Scientist: A tryptophan on a helix is the most distinctive residue at this site on an IS256 family transposase from Bacillaceae. The target sequence, possibly a single domain, is VEQLCGEKVSKSMVSELTKKLDPVVKEWANRPLDRQYYNYIYVDAMYIKVREYHRVVSKAVYIALGVNSQDRREILGFRVANRESKETWIEFFESLKSRGLQPPKLVISDAHEGLKAAITKSFLN

The starting 87-residue minibinder is ERKIFNFVADGIEIEIEMSEETYEKLKEFFEDAAKSDNPTLREFGSFFLRYMSRFRRAEDEEEEFVYISEEEFQLMLEFLELMFDNQ

The two are predicted to dock like this:
């Protein structure tokens, strides 16, 4: 552990750590969301730009944070989108619903029409 | 308002940009991981917290790239794929 911070990281060290983390991250990412009710969810996107020579590729990563009735907060999930659109937001919300997320009382987001439409489609049906 | 991290790895320039609010939520996520009873998750959280400290406010600084070794970049990519690739 300390050697990852103060020493040269090797290919075998990377491979070994990744193998240990794979099942932990997958278990977290697929965990059921129906074990408690989230009164509110906050949704947002972060942006990653990759520049390779003259090419720029941009991706969005969606994030959802759930807040229960006791004001406890937890990240519900992440999802990469090749472009930010109503359709890719719906895919994200449906992935959360497939894990058992029930419609919250309120969805907090930056206001734009595509996201609002996706929220309505996914949670107000 | 916006938090930005610029880095170069393996000849590729990468910029990560997010709102202050998203930055704070991610930082909390990695802090919680770093306090986990699972030692592997602690390593994961501690690893990414080092990079969270490298984010700057978009309004305050000139663009400067942090150079990251090929091995650290590969580890970062593997973790991100595990976290973010839902396709």
């Amino acid at each position: 552990v300390e050697q990852l911070c103060g020493e040269k990281v090797s290919k075998s060290m990377v491979s070994e750590l990744t193998k240990k983390l794979d099942p932990v991250v997958k278990e977290w990412a697929n965990r059921p969301l129906d074990r408690q009710y989230y009164n509110y969810i906050y949704v947002d996107a972060m942006y990653i730009k990759v520049r390779e020579y003259h090419r720029v590729v941009s991706k969005a990563v969606y994030i959802a944070l759930g807040v229960n009735s006791q004001d406890r907060r937890e990240i519900l999930g992440f999802r990469v989108a090749n472009r930010e659109s109503k359709e890719t937001w719906i895919e994200f919300f449906e992935s959360l619903k497939s894990r058992g997320l029930q419609p919250p009382k309120l969805v907090i987001s930056d206001a734009h029409e595509g996201l609002k439409a996706a929220i309505t489609k996914s949670f107000l049906n | 308002e916006r938090k930005i991290f610029n880095f170069v790895a393996d000849g590729i320039e990468i910029e990560i940009e997010m709102s202050e609010e998203t930055y704070e939520k991610l930082k909390e996520f990695f802090e919680d991981a770093a306090k986990s009873d699972n030692p592997t998750l602690r390593e994961f959280g501690s690893f990414f917290l080092r990079y969270m400290s490298r984010f700057r406010r978009a309004e305050d600084e000139e663009e400067e790239f942090v150079y990251i070794s090929e091995e650290e970049f590969q580890l970062m990519l593997e973790f991100l794929e595990l976290m973010f690739d839902n396709q």

How do they meet?

Colleague: All structures and outcomes here are computed, not measured. The binder's second strand pairs with the target strand running from Tyr47 to Arg51. Its helices cover a largely nonpolar surface that includes target Leu21, Val25, Phe78 and that tryptophan, Trp28.

Scientist: Each round mutates the parent sequence, the best design so far. What does E43A+E72M do?

Colleague: Predicted affinity falls. Binder Ala43 nearly loses the contact glutamate made with target Leu17, while Met72 packs more closely on target Val9. The pose also shifts, so neither mutation can be blamed alone.

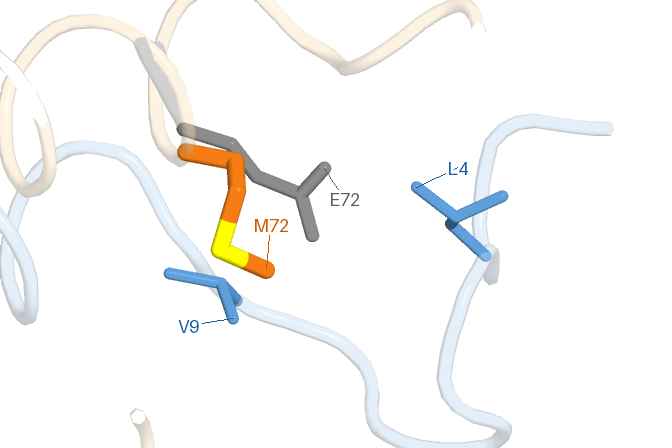
E72M is shown near target Leu4 and Val9, with the old side chain gray, the new one orange and target residues blue. Only one of the repeated predictions is pictured each time, with dashes for its possible hydrogen bonds; only those that persist from model to model count as bonds in the text.

Scientist: And L26Y+Q87M?

Colleague: It comes out far behind in the prediction, with no reliable pose. Binder Leu26, on the first helix, nestles against target Met46, Ile63 and Phe78, where a larger, hydroxyl-bearing ring may not fit. Terminal Gln87 only grazes target Val80, making it the less likely culprit.

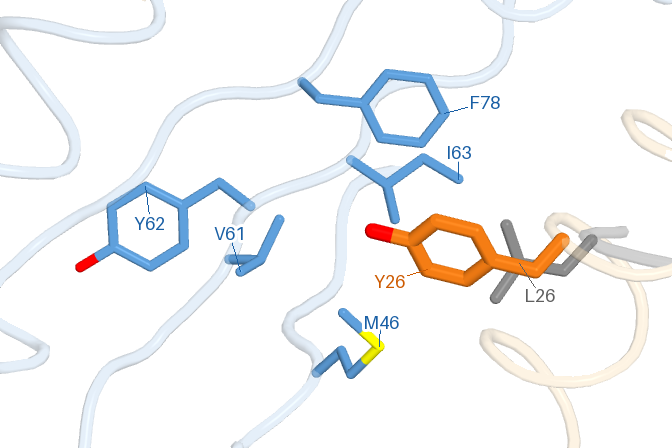
L26Y is shown with target Met46, Ile63 and Phe78.

Scientist: What about L75Q?

Colleague: It is predicted to be neutral, so the parent sequence stays. Glutamine gives up the leucine's packing on target Val14 and Leu17, suggesting that this third-helix contact contributes little.

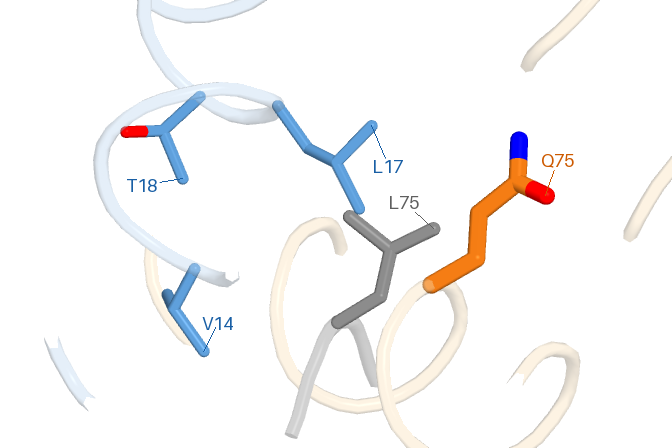
L75Q is shown with target Val14, Leu17 and Thr18.

Scientist: How does E78L fare?

Colleague: It is predicted to be deleterious. Binder Glu78 rests on target Thr18, and leucine keeps that contact while also reaching Leu21. The added packing doesn't explain the loss.

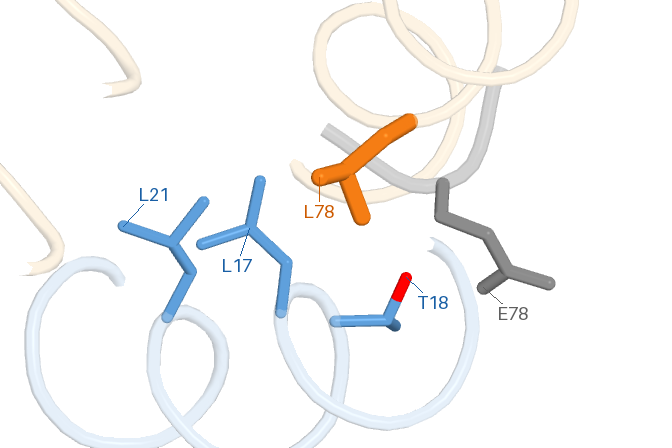
E78L is shown with target Leu17, Thr18 and Leu21.

Scientist: What happens with D10N+S19G?

Colleague: Predicted affinity rises, and this becomes the parent sequence. Binder position 10, in a loop, has no lasting target contact either way. At the end of the pairing strand, Gly19 gives up serine's hydrogen bond to target Asp44. Removing a charge or freeing the backbone might help, but the contacts offer no clear cause.

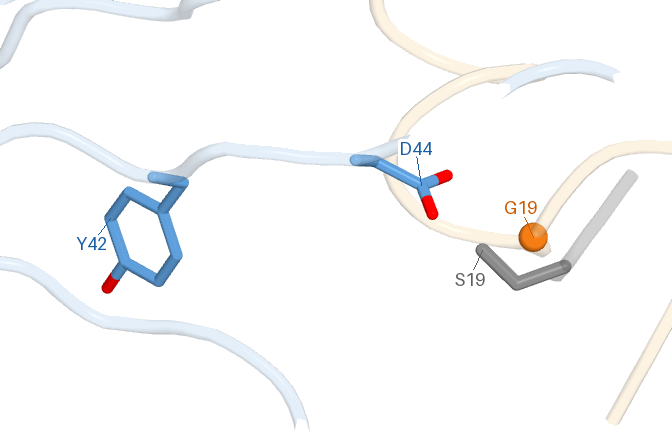
S19G is shown with target Tyr42 and Asp44.

Scientist: And E15K+I16T+F29H?

Colleague: Predicted affinity falls sharply, and no dependable pose emerges. Binder Glu15 pairs through its backbone with target Lys49, so lysine would put like charges together. Binder Ile16 packs on target Ile48, and Phe29 on Trp28 and Ile75; both become more polar. Any of these could hurt.

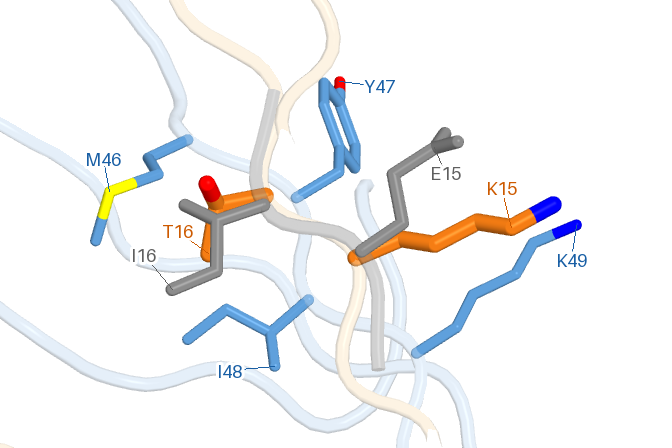
I16T and E15K are shown with target Met46, Tyr47, Ile48 and Lys49.

Scientist: What about E43K+R50Q?

Colleague: The pair is predicted to be strongly deleterious, again without a trustworthy pose. On the binder's second helix, Glu43 lies against target Leu4 and Leu17, while Arg50 brushes Cys5. Both rounds that replace Glu43 lose ground, though neither isolates it.

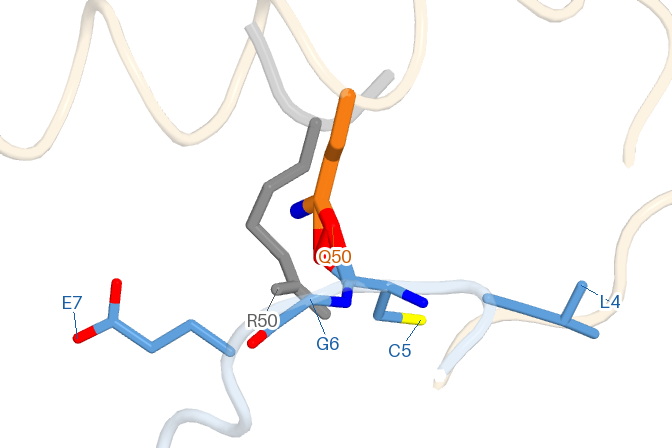
R50Q is shown with target Leu4, Cys5, Gly6 and Glu7.

Scientist: How does I14L+L82A do?

Colleague: It comes out behind in the prediction. Binder Leu14 packs on target Val50 as isoleucine does. On the third helix, Leu82 spans target Leu21, Asp22 and Val25, whereas alanine reaches only Val25. That lost coverage is the likelier cause.

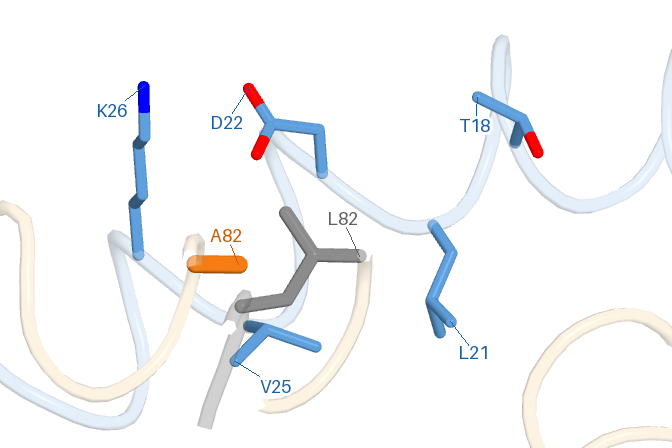
L82A is shown with target Leu21, Asp22 and Val25.

Scientist: And M83L?

Colleague: This is predicted to be beneficial and is carried forward. In the parent sequence, Met83 only skims target Val25 and Phe78, while leucine settles against Phe78. A branched, less flexible side chain may fit that ring better, even though binder Leu41 loses touch with target Val24.

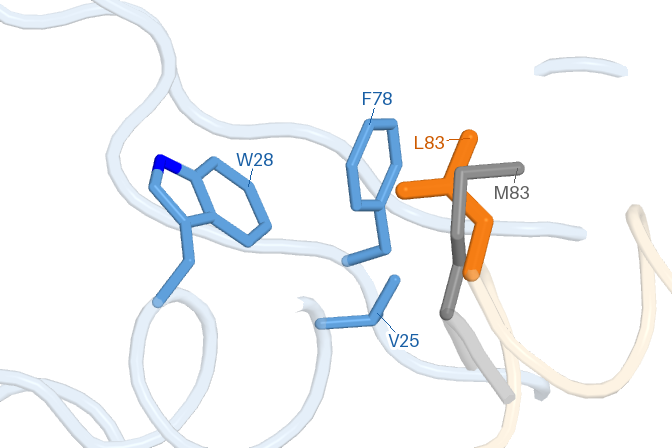
M83L is shown with target Val25, Trp28 and Phe78.

Scientist: What does L82A do on its own?

Colleague: Predicted affinity falls steeply. Alanine again loses target Leu21 and Asp22. Binder Leu83 gains contact with target Val25 and Trp28, but apparently cannot compensate. This isolates Leu82 as important, probably because it is long enough to cover that stretch of target helix.

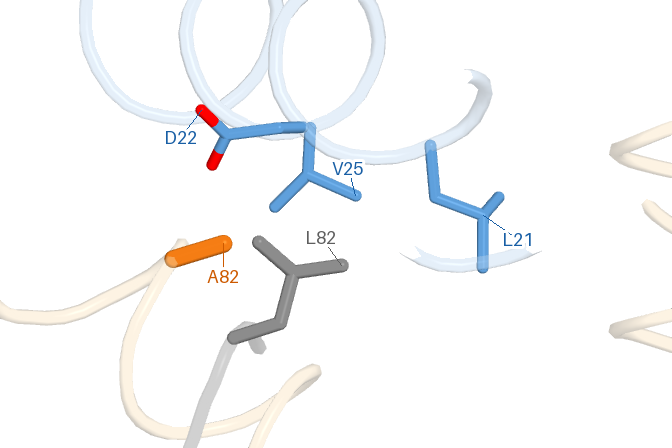
L82A is shown with target Leu21, Asp22 and Val25.

Scientist: What about K25F+T40A?

Colleague: It comes out ahead in the prediction and becomes the parent sequence. Binder Lys25 lies on target Leu65 and Arg73, uncomfortably close to the arginine's positive charge. Phenylalanine removes that repulsion and extends the packing to target Tyr42, Gly66 and Glu74, while binder Glu28 gains a salt bridge to Arg73. Binder Ala40 keeps target Leu21 but loses Lys20. The ring is the more persuasive explanation, though it isn't tested alone.

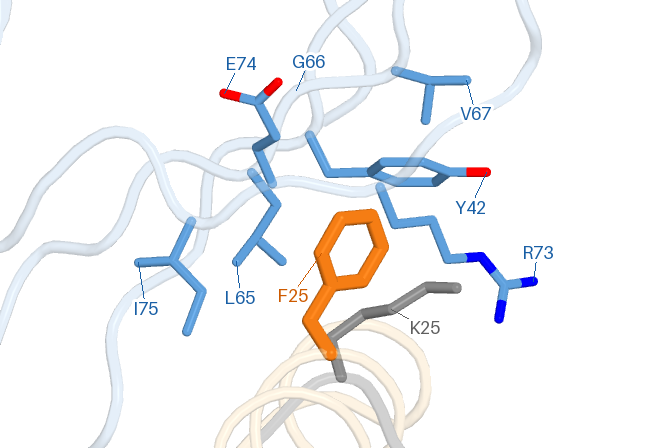
K25F is shown with target Tyr42, Leu65, Gly66, Arg73 and Glu74.

Scientist: And L83F?

Colleague: Predicted affinity holds about level, so Leu83 stays. Phenylalanine keeps target Phe78 and adds Val25 and Trp28. There seems to be room for a ring, but no reward for the extra bulk.

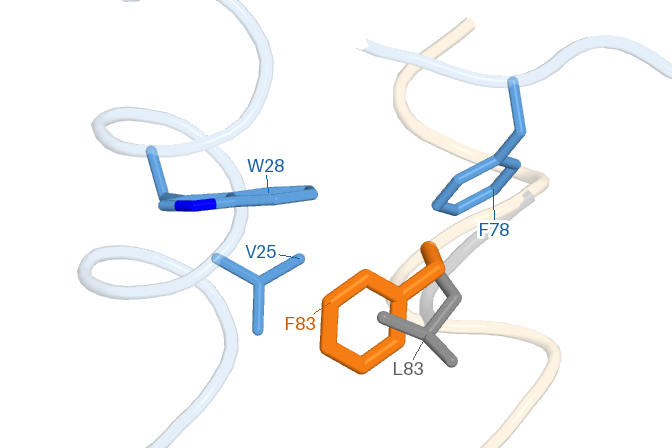
L83F is shown with target Val25, Trp28 and Phe78.

Scientist: How about I14M+L26M+F47N?

Colleague: The prediction puts it far behind. Binder Met14 loosens the packing on target Val50, Met26 loses an already faint contact with Met46, and Asn47 gives up phenylalanine's contact with Cys5. Nonpolar packing weakens in separate places, so the blame can't be assigned.

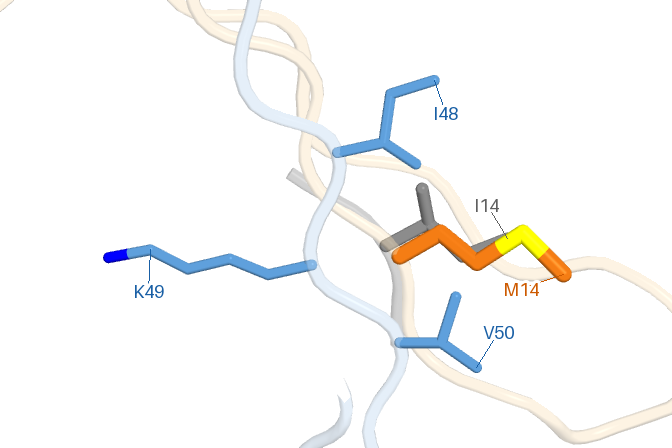
I14M is shown with target Ile48, Lys49 and Val50.

Scientist: What does E15I do?

Colleague: It is predicted to be highly deleterious. Isoleucine keeps the backbone hydrogen bond to target Lys49 and even packs on that residue. The lost negative charge may be what matters, with target Lys49 and Arg51 nearby, which would also fit the round containing E15K.

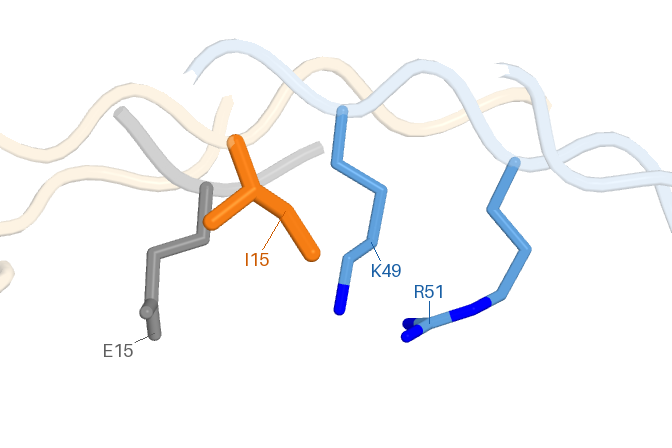
E15I is shown with target Lys49 and Arg51.

Scientist: And I16V+L80V+D85R?

Colleague: Predicted affinity rises, and all three mutations are kept. Binder Asp85 has no stable target contact, but arginine reaches from the third helix to form a salt bridge with target Asp22. Binder Val16 only brushes target Tyr47, and position 80 stays off the interface. Binder Glu15 also gains a salt bridge to target Lys49. Better charge pairing is a plausible reason, though no mutation is isolated.

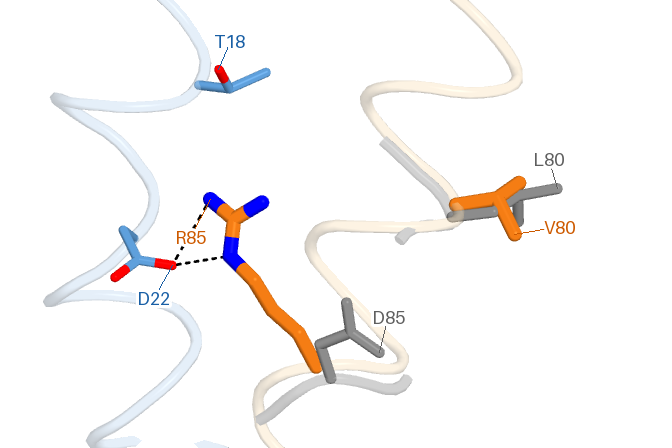
D85R and L80V are shown with target Thr18 and Asp22.

Scientist: What about L41K+F84E?

Colleague: It comes out behind in the prediction, and the pose moves. Binder Lys41 loses leucine's packing on target Leu21. Glu84 keeps target Val80 and finds a salt bridge with Lys59, but gives up the ring's contacts with Val61 and Phe78. The new ion pair apparently doesn't repay the lost nonpolar packing.

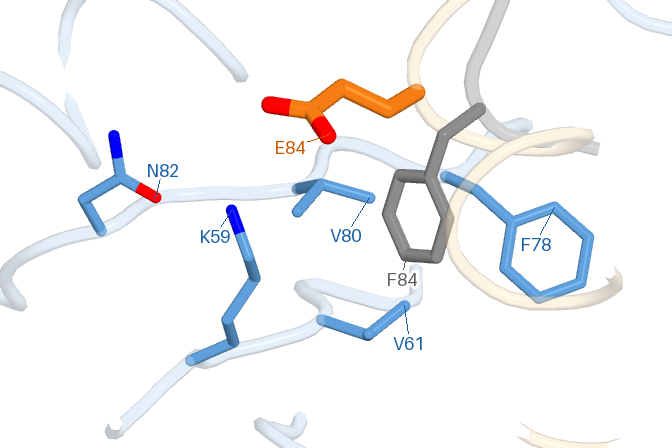
F84E is shown with target Lys59, Val61, Phe78 and Val80.

Scientist: Which design is best overall?

Colleague: The one carrying D10N+I16V+S19G+K25F+T40A+L80V+M83L+D85R. It comes out far ahead of the start in the prediction, with a confidently modelled interface. Its sequence is ERKIFNFVANGIEIEVEMGEETYEFLKEFFEDAAKSDNPALREFGSFFLRYMSRFRRAEDEEEEFVYISEEEFQLMLEFVELLFRNQ

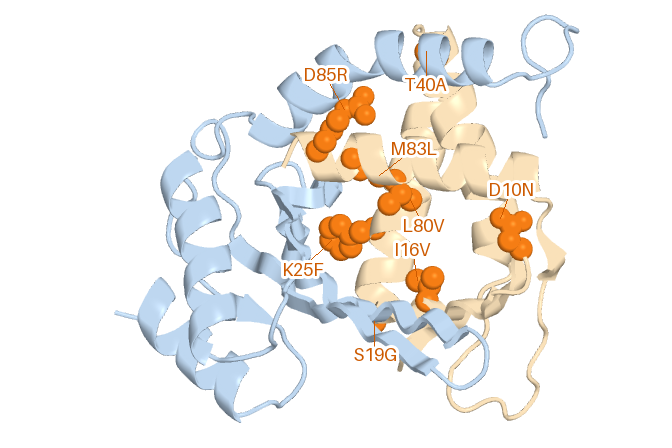
The final complex is shown with the target pale blue, the binder pale orange and side chains that differ from the start as orange spheres.

Scientist: So what does this target want from a binder?

Colleague: The predictions favor a strand paired with target Tyr47, Lys49 and Arg51 through binder positions 17, 15 and 13, with glutamate at 15. Beside it they favor nonpolar coverage: binder Leu82 over target Leu21 and Val25, and leucine or phenylalanine at 83 against target Phe78. Those preferences rest on single mutations.

With less certainty, from combined mutations, they favor binder Phe25 by target Leu65 and Arg73, and binder Arg85 opposite target Asp22. They also favor keeping the binder's Ile14, Leu26, Phe29, Leu41, Glu43 and Phe84.

They argue against shortening Leu82, removing the charge at 15, or putting charged side chains on the nonpolar patch. Extra packing is not enough by itself: leucine at binder position 78 and phenylalanine at 83 both touch more of the target without raising predicted affinity.